# Nanobody mutations against a Polyporales Kre9/Knh1-like protein

The target is a yeast cell wall synthesis Kre9/Knh1-like N-terminal domain-containing protein from Polyporales.

Target sequence: MLFKLAAVAVLLPLASAQFAYTYVYTTPTDWVSGQPANVSWTAEVGDPEQYTLLLKIFNSTTNSEDNWVLAQGIDTYSYFANFTLPDVVPADGYFLLPVSVKDTSTEGPPSNKFSIA

Starting nanobody, numbered sequentially along the chain: DVQLVESGGGSVQAGGSLRLSCAASGKSISGSLMGWFRQAPGKEREGVAAGLSGFRNRYYADSVKGRFTVSLDNAENTVYLQMNSLKPEDTALYYCAAESLYIDLADWTKGYDYWGQGTQVTVSS

Computed backbone of the complex, before any changes:
């Protein structure tokens, strides 16, 4: 459904190869370390067809982020993925990060933070 | 040409410890899922442990959780299996394996294309 054509023309003077990673996740509320989990999201036309989903948390002791891969090659337009969580330390402050399957340094927006038990 | 060479096997009494090493050559282990497998005589080969280099993902068979630890050293291009509290049931030929393609991590026991020759672990009671 197209409501505003002019908004598309205003956004970017693109080289036409740029993708907007627009993923917005439903915030997880019931994830438990090492157990099955799922996530859903929204996405827009023009997002990549597939992505890799990272789980992240900031580690203040090392002043760096801890990273896990939850799933690779997720179909963006299925709007849903399930997986088994790796064993992680139960904590608050976890978040999700979608990244390019081709280049993990190409990142989409982070999710809201949430807890894993 | 990718090669995986295991070492560190041997004989030990029950309750003992061993540390296996798997030196990789021809390919960096960075970003790869590296696995340890074992096969006892008359049994199917089974997954023991796996680690994803560059990330904190670690996977263990239920029979070894809490006793075995997989670790990776990118600088040495080597993966390790620390085996503590060994039992006679752990007696097997242990293999190192590496993925060549990304696959679904839901089944960490599949998708390995490169395999070592194996190192024997024998645990006497």
């Amino acid at each position: 459904m197209l409501f505003k054509l002019a908004a598309v023309a205003v956004l970017l003077p693109l080289a036409s190869a740029q993708f907007a990673y627009t993923y917005v996740y439903t915030t997880p509320t019931d994830w438990v370390s090492g157990q099955p989990a799922n996530v859903s999201w929204t996405a827009e036309v023009g997002d990549p067809e597939q992505y890799t989903l990272l789980l992240k948390i900031f580690n203040s002791t090392t002043n760096s982020e801890d990273n896990w891969v939850l799933a690779q090659g997720i179909d963006t337009y299925s709007y849903f993925a399930n997986f088994t969580l790796p064993d992680v330390v139960p904590a608050d402050g976890y978040f999700l990060l979608p990244v390019s399957v081709k280049d993990t340094s190409t990142e989409g927006p982070p999710s809201n933070k949430f807890s894993i038990a | 040409d990718v090669q995986l060479v295991e070492s560190g096997g041997g004989s030990v009494q029950a309750g003992g410890s061993l540390r296996l090493s798997c030196a990789a050559s021809g390919k960096s282990i960075s970003g790869s899922l590296m696995g340890w497998f074992r096969q006892a005589p008359g049994k199917e080969r089974e997954g023991v442990a796996a680690g994803l280099s560059g990330f904190r993902n670690r996977y263990y068979a239920d029979s070894v959780k809490g006793r075995f630890t997989v670790s990776l050293d990118n600088a040495e291009n080597t993966v390790y299996l620390q085996m503590n509290s060994l039992k006679p049931e752990d007696t097997a030929l242990y293999y190192c394996a590496a993925e060549s393609l990304y696959i679904d991590l839901a089944d960490w026991t599949k998708g390995y294309d490169y395999w070592g020759q194996g190192t024997q672990v024998t645990v006497s009671s």

All structures and binding effects described here are computed predictions, not experimental measurements.

## CDR2 and the target strand around W68

Step 1 combines the binder mutations F55Q, Y102S and L105I, and the variant is expected to be a weaker binder than the starting design, which serves as the reference. In the reference, F55 of CDR2 rests against target L54, N67, W68 and V69, while in CDR3, Y102 meets target Q72 and L105 meets target V69. The variant cannot be placed reliably. Putting polar glutamine on a largely hydrophobic patch may be costly, but the mutations are not tested separately.

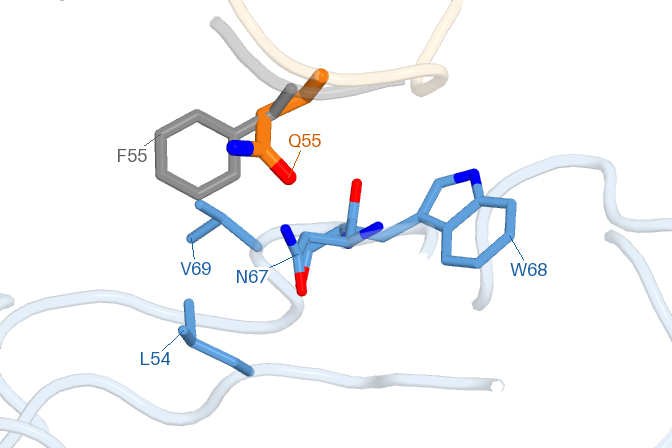
F55Q overlaid on the reference pose near target L54, N67, W68 and V69, with the old side chain gray, the new one orange and target residues blue. Dashes in these pictures mark polar contacts in a single prediction; the description keeps to bonds found in a majority of the models.

In step 2, N57W in CDR2 is expected to give a much weaker binder. The binder's N57 lies against target W68 and V69 and hydrogen-bonds to the V69 backbone. Tryptophan is far bulkier and probably cannot reproduce that bond, and its complex is poorly defined.

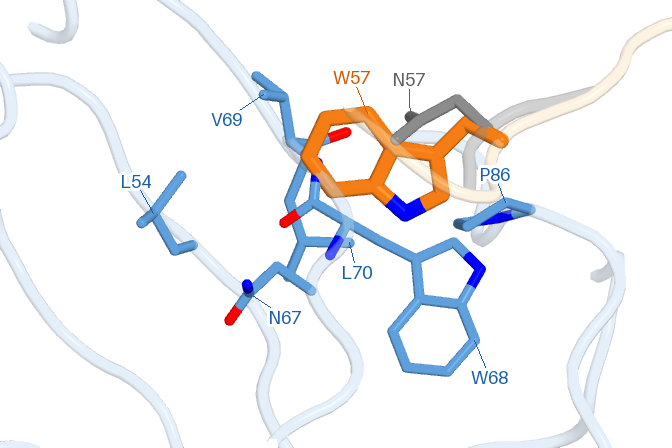
N57W overlaid on the reference pose, with target N67, W68, V69 and L70.

Step 3 introduces F55Y, N57D and Y102H, and a weaker binder is expected. No dependable model shows the new contacts. Aspartate keeps the shape of asparagine but cannot normally donate a side-chain hydrogen bond, which may matter beside the target's V69 backbone. Either ring substitution could also contribute.

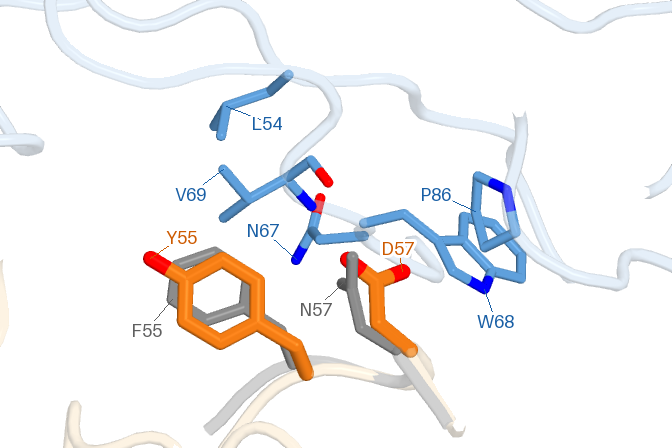
F55Y and N57D overlaid on the reference pose, with target L54, N67, W68 and V69.

With N57L, step 4 is expected to yield a far weaker binder. Leucine is close to asparagine in size, yet the binding mode becomes uncertain. This suggests that the hydrogen bond to target V69 matters, and that bulk alone is not the difficulty.

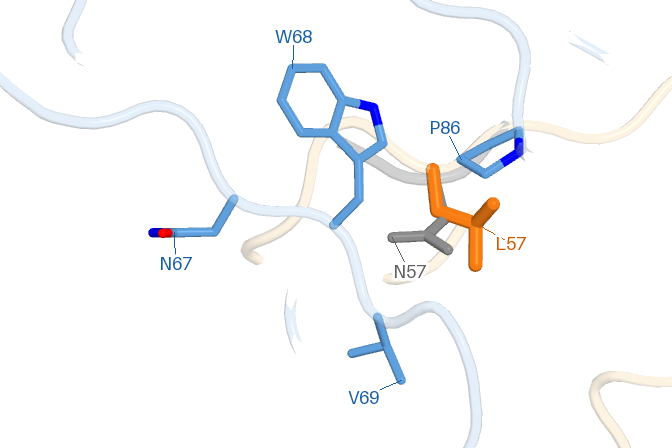
N57L overlaid on the reference pose, with target N67, W68, V69 and P86.

The N57F variant of step 5 is also expected to be a much weaker binder. An aromatic ring might seem to suit target W68, but it offers no polar group to the V69 backbone, and no convincing complex emerges. The starting design remains the reference.

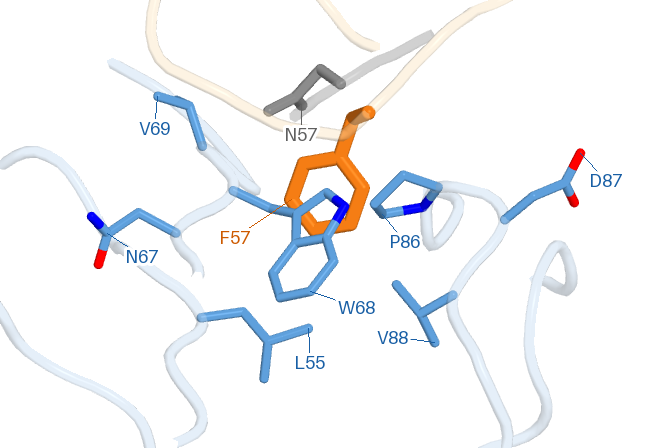
N57F overlaid on the reference pose, with target N67, W68, V69 and P86.

## CDR3 and the neighbouring CDR2 tip

Step 6, L101N in CDR3, is expected to leave binding about unchanged and is not retained. Neither side chain touches the target consistently, which fits the tolerance of a polar replacement. Binder N57 stops packing against target V69, with no evident cost.

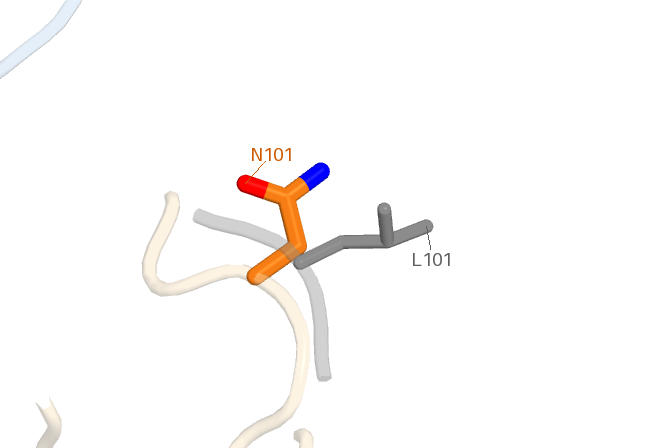
L101N, with no target residue near enough to be drawn.

Step 7 makes L101S, Y102A and A106S in CDR3, and this design is expected to be a stronger binder. It becomes the reference. The contacts do not explain the gain: none of the new residues engages the target steadily, and both Y102 against target Q72 and N57 against target V69 are lost. Smaller side chains at 101 and 102 may let the loop settle more easily, but no single mutation can be credited.

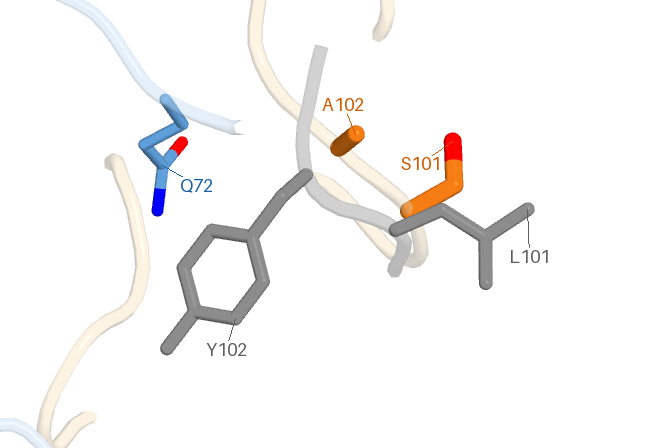
Y102A and L101S, with target Q72.

For step 8, which combines G54A, F55L and L105I, a much weaker binder is expected. Binder G54 has no persistent target contact, although glycine may permit a turn that positions F55. Leucine at 55 gives up the flat ring beside target W68, and isoleucine at 105 reshapes the side chain facing target V69. These explanations are tentative because the variant has no trustworthy placement.

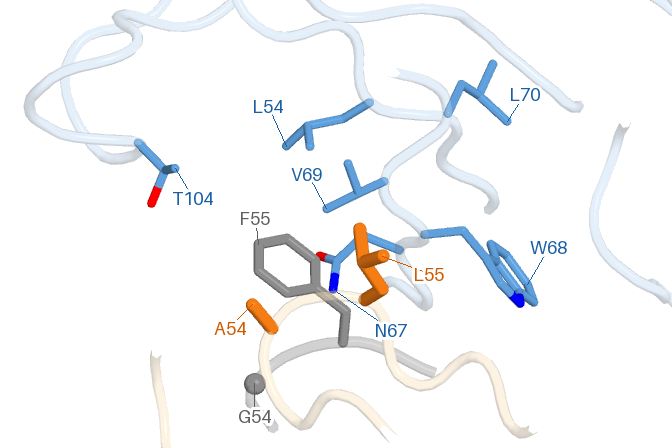
F55L and G54A overlaid on the reference pose, with target L54, N67, W68 and V69.

In step 9, D113K in CDR3 is expected to produce a much stronger binder, and it is carried forward as the new reference. Neither aspartate nor lysine at 113 holds a contact with the target. Elsewhere, binder F55 reaches target T104, and S100 and I103 gain backbone hydrogen bonds with target Q72, backbone to backbone in the case of I103. The effect appears indirect: reversing the charge may alter the conformation of CDR3, or suit a target that is acidic overall.

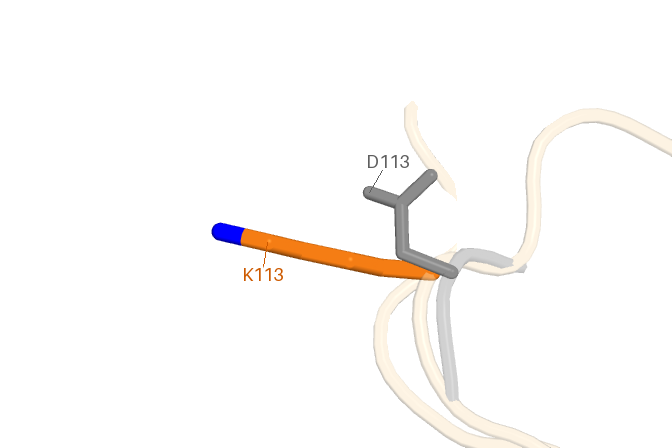
D113K with the earlier binder overlaid on the new pose, and no target residue near enough to be drawn.

## The loops facing target V69, Q72 and T84

Step 10 applies S100N, A102S and S106D, and the result is expected to be a weaker binder. In the reference, S100 and A102 form backbone hydrogen bonds with target Q72, and S106 sits against target T84. None of their replacements keeps a steady contact. Binder I103 trades its hydrogen bond for packing against Q72, D104 leaves target F83, and F55 leaves target T104. The larger side chains may fit this stretch poorly.

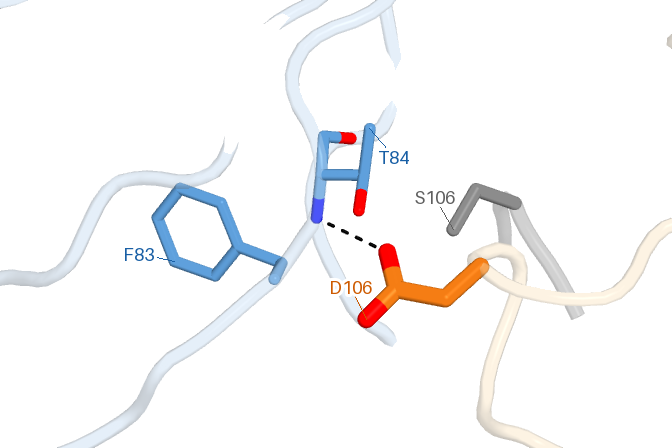
S106D, with target F83 and T84.

A weaker binder is also expected from F55Y, R56K and S101P in step 11. Tyrosine keeps the contacts of F55 except that with target T104. Lysine preserves the packing of R56 against target D66 and W68, its salt bridge to D66 and its main-chain pairing with N67, and adds a backbone hydrogen bond with W68. In CDR3, position 101 loses its faint contact with target Q72, and the bonds from S100, A102 and I103 to Q72 disappear. Proline could be distorting that backbone, although it is not tested alone.

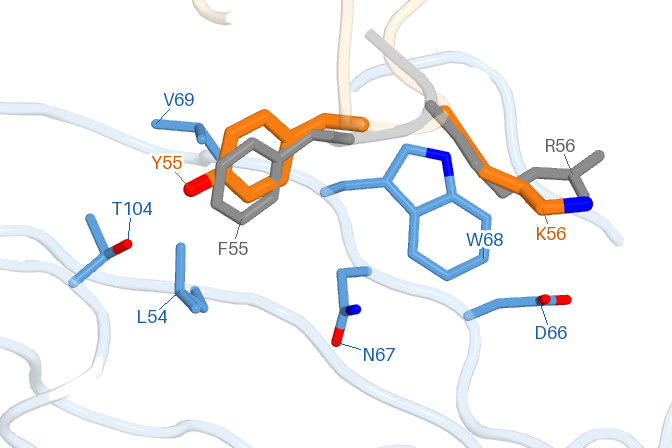
F55Y and R56K, with target D66, N67, W68, V69 and T104.

Step 12 brings together L52I, D104S and S106N, and is expected to give a weaker binder. In CDR2, I52 meets target V69 as L52 does. Binder D104 lies against target F83 and hydrogen-bonds to the T84 backbone, whereas serine only grazes N82 and F83. N106 takes up packing on F83 and hydrogen bonds to T84, but F55 loses target T104 and L105 loses target Q72. The new bonds apparently do not make up for the losses.

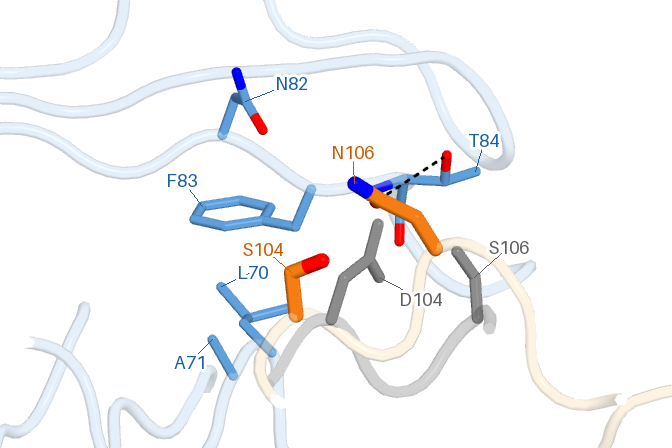
S106N and D104S, with target N82, F83 and T84.

L105T alone, in step 13, is expected to make a far weaker binder. Leucine packs against target V69 and Q72, while the shorter, more polar threonine only brushes V69 and L70. The bonds from S100 and A102 to Q72 vanish, as does the contact of F55 with target T104. L105 therefore seems to be a hydrophobic anchor for the surrounding loop.

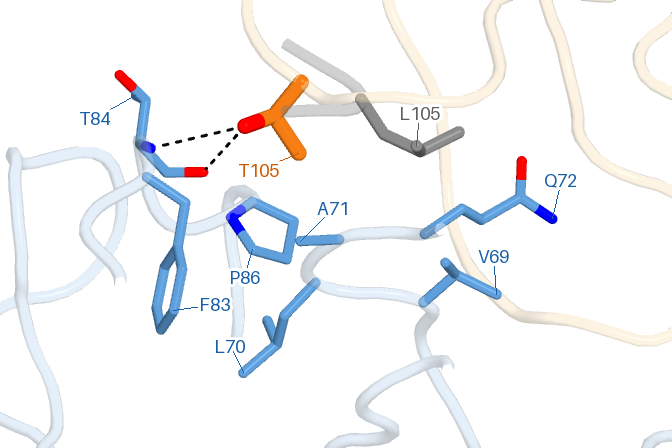
L105T, with target V69, L70, A71 and Q72.

## CDR2 and CDR3 across the target strands

Step 14 combines N57L, S101E and S106N, and a much weaker binder is expected. The binding mode is unresolved, so the fate of the light contact from S101 to target Q72, and of S106 against target T84, is unknown. Leucine again removes the group that bonds to the target's V69 backbone, and step 4 suggests this could be enough.

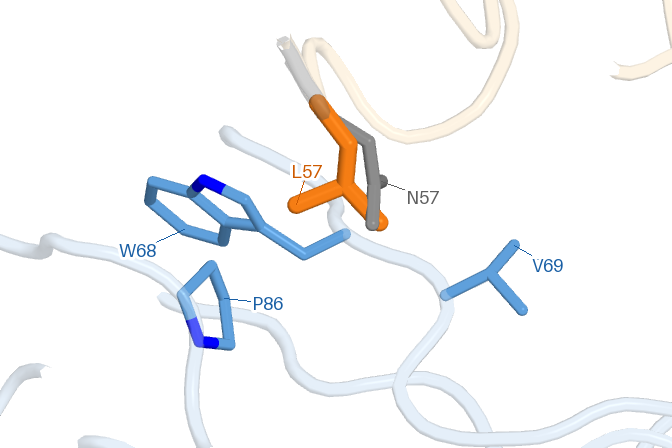
N57L overlaid on the reference pose, with target W68, V69 and P86.

The step 15 design carries L52I, I103A and K113D, and is expected to be a weaker binder. I52 still meets target V69, and A103 has a backbone hydrogen bond with target Q72 in place of the main-chain pairing of I103. D113 stays out of contact, but the links from F55 to target T104, S100 to Q72 and D104 to F83 are lost. This partly reverses step 9, consistent with a role for K113, though the other mutations may share responsibility.

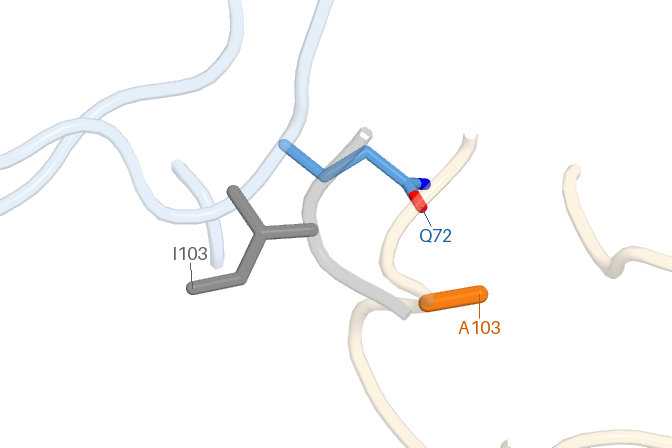
I103A with the earlier binder overlaid on the new pose, and target Q72.

Step 16 tests S106N by itself, and the variant is expected to be a far weaker binder. Serine sits against target T84, whereas asparagine only skims N82 and F83, and the binder shifts. R56 gains a backbone hydrogen bond with target W68, but S100 and A102 release Q72 and F55 releases target T104. Asparagine may be hard to accommodate beside D104, since it does reach T84 in step 12, where D104 is also shortened.

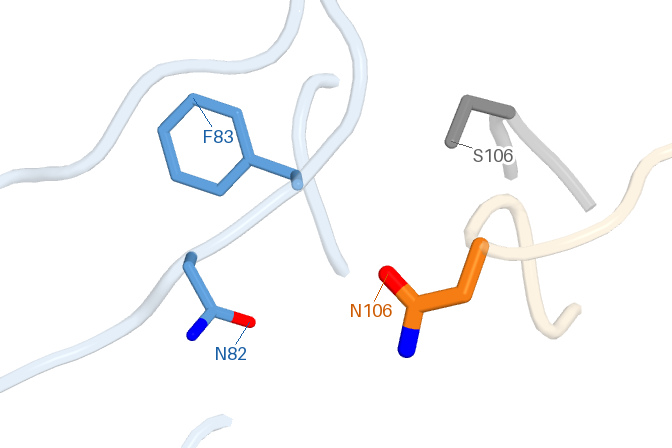
S106N with the earlier binder overlaid on the new pose, and target N82 and F83.

In step 17, F55G is expected to give a much weaker binder. Glycine removes the entire side chain that covers target L54, N67, W68, V69 and T104, and no reliable complex is obtained. Lost packing is the likely cause, perhaps together with a more flexible CDR2.

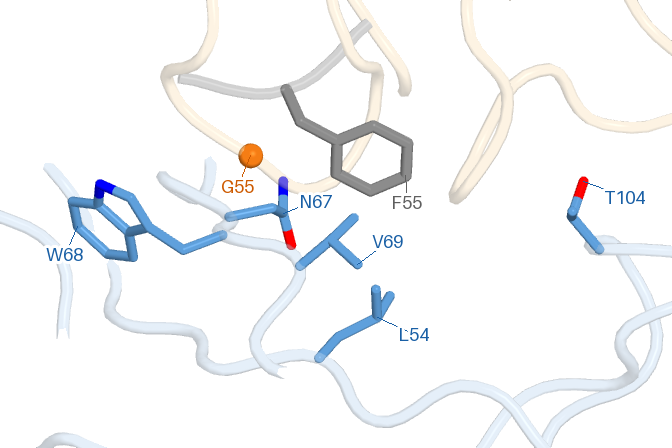
F55G, with target L54, N67, W68, V69 and T104.

## The interface as a whole

The best design is that of step 9, carrying L101S, Y102A, A106S and D113K. It is expected to be a much stronger binder than the starting nanobody, and its interface is predicted with moderate confidence.

Final sequence: DVQLVESGGGSVQAGGSLRLSCAASGKSISGSLMGWFRQAPGKEREGVAAGLSGFRNRYYADSVKGRFTVSLDNAENTVYLQMNSLKPEDTALYYCAAESSAIDLSDWTKGYKYWGQGTQVTVSS

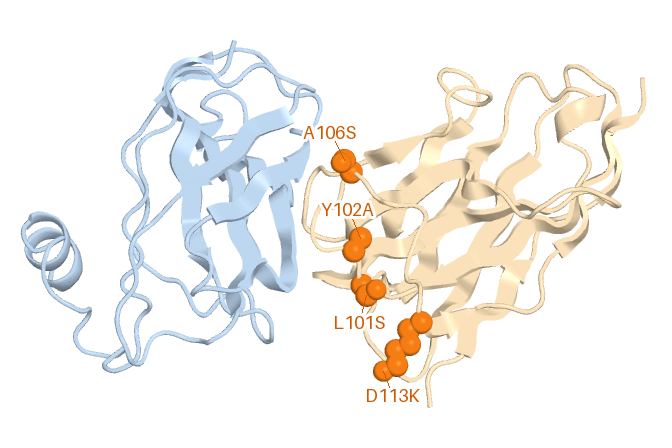
The final complex, with the target pale blue, the binder pale orange and the side chains that differ from the start as orange spheres.

Along target D66 to V69, the predictions favor a CDR2 with phenylalanine at 55 covering the hydrophobic patch, a positive side chain at 56 paired with D66, and asparagine at 57 bonded to the V69 backbone. Binder L52 and L105 supply aliphatic packing against V69.

In CDR3, they favor small residues at 100 to 102, with backbone hydrogen bonds from S100, A102 and I103 to target Q72, although these preferences come from combined mutations. Binder D104 and a compact S106 fit beside target F83 and T84. Lysine is preferred to aspartate at 113, despite lying outside the contact surface.

The clearest changes to avoid, on these predictions, are removing the side chain at 55, placing a hydrophobic or aromatic residue at 57, shortening L105 to threonine and enlarging S106 to asparagine.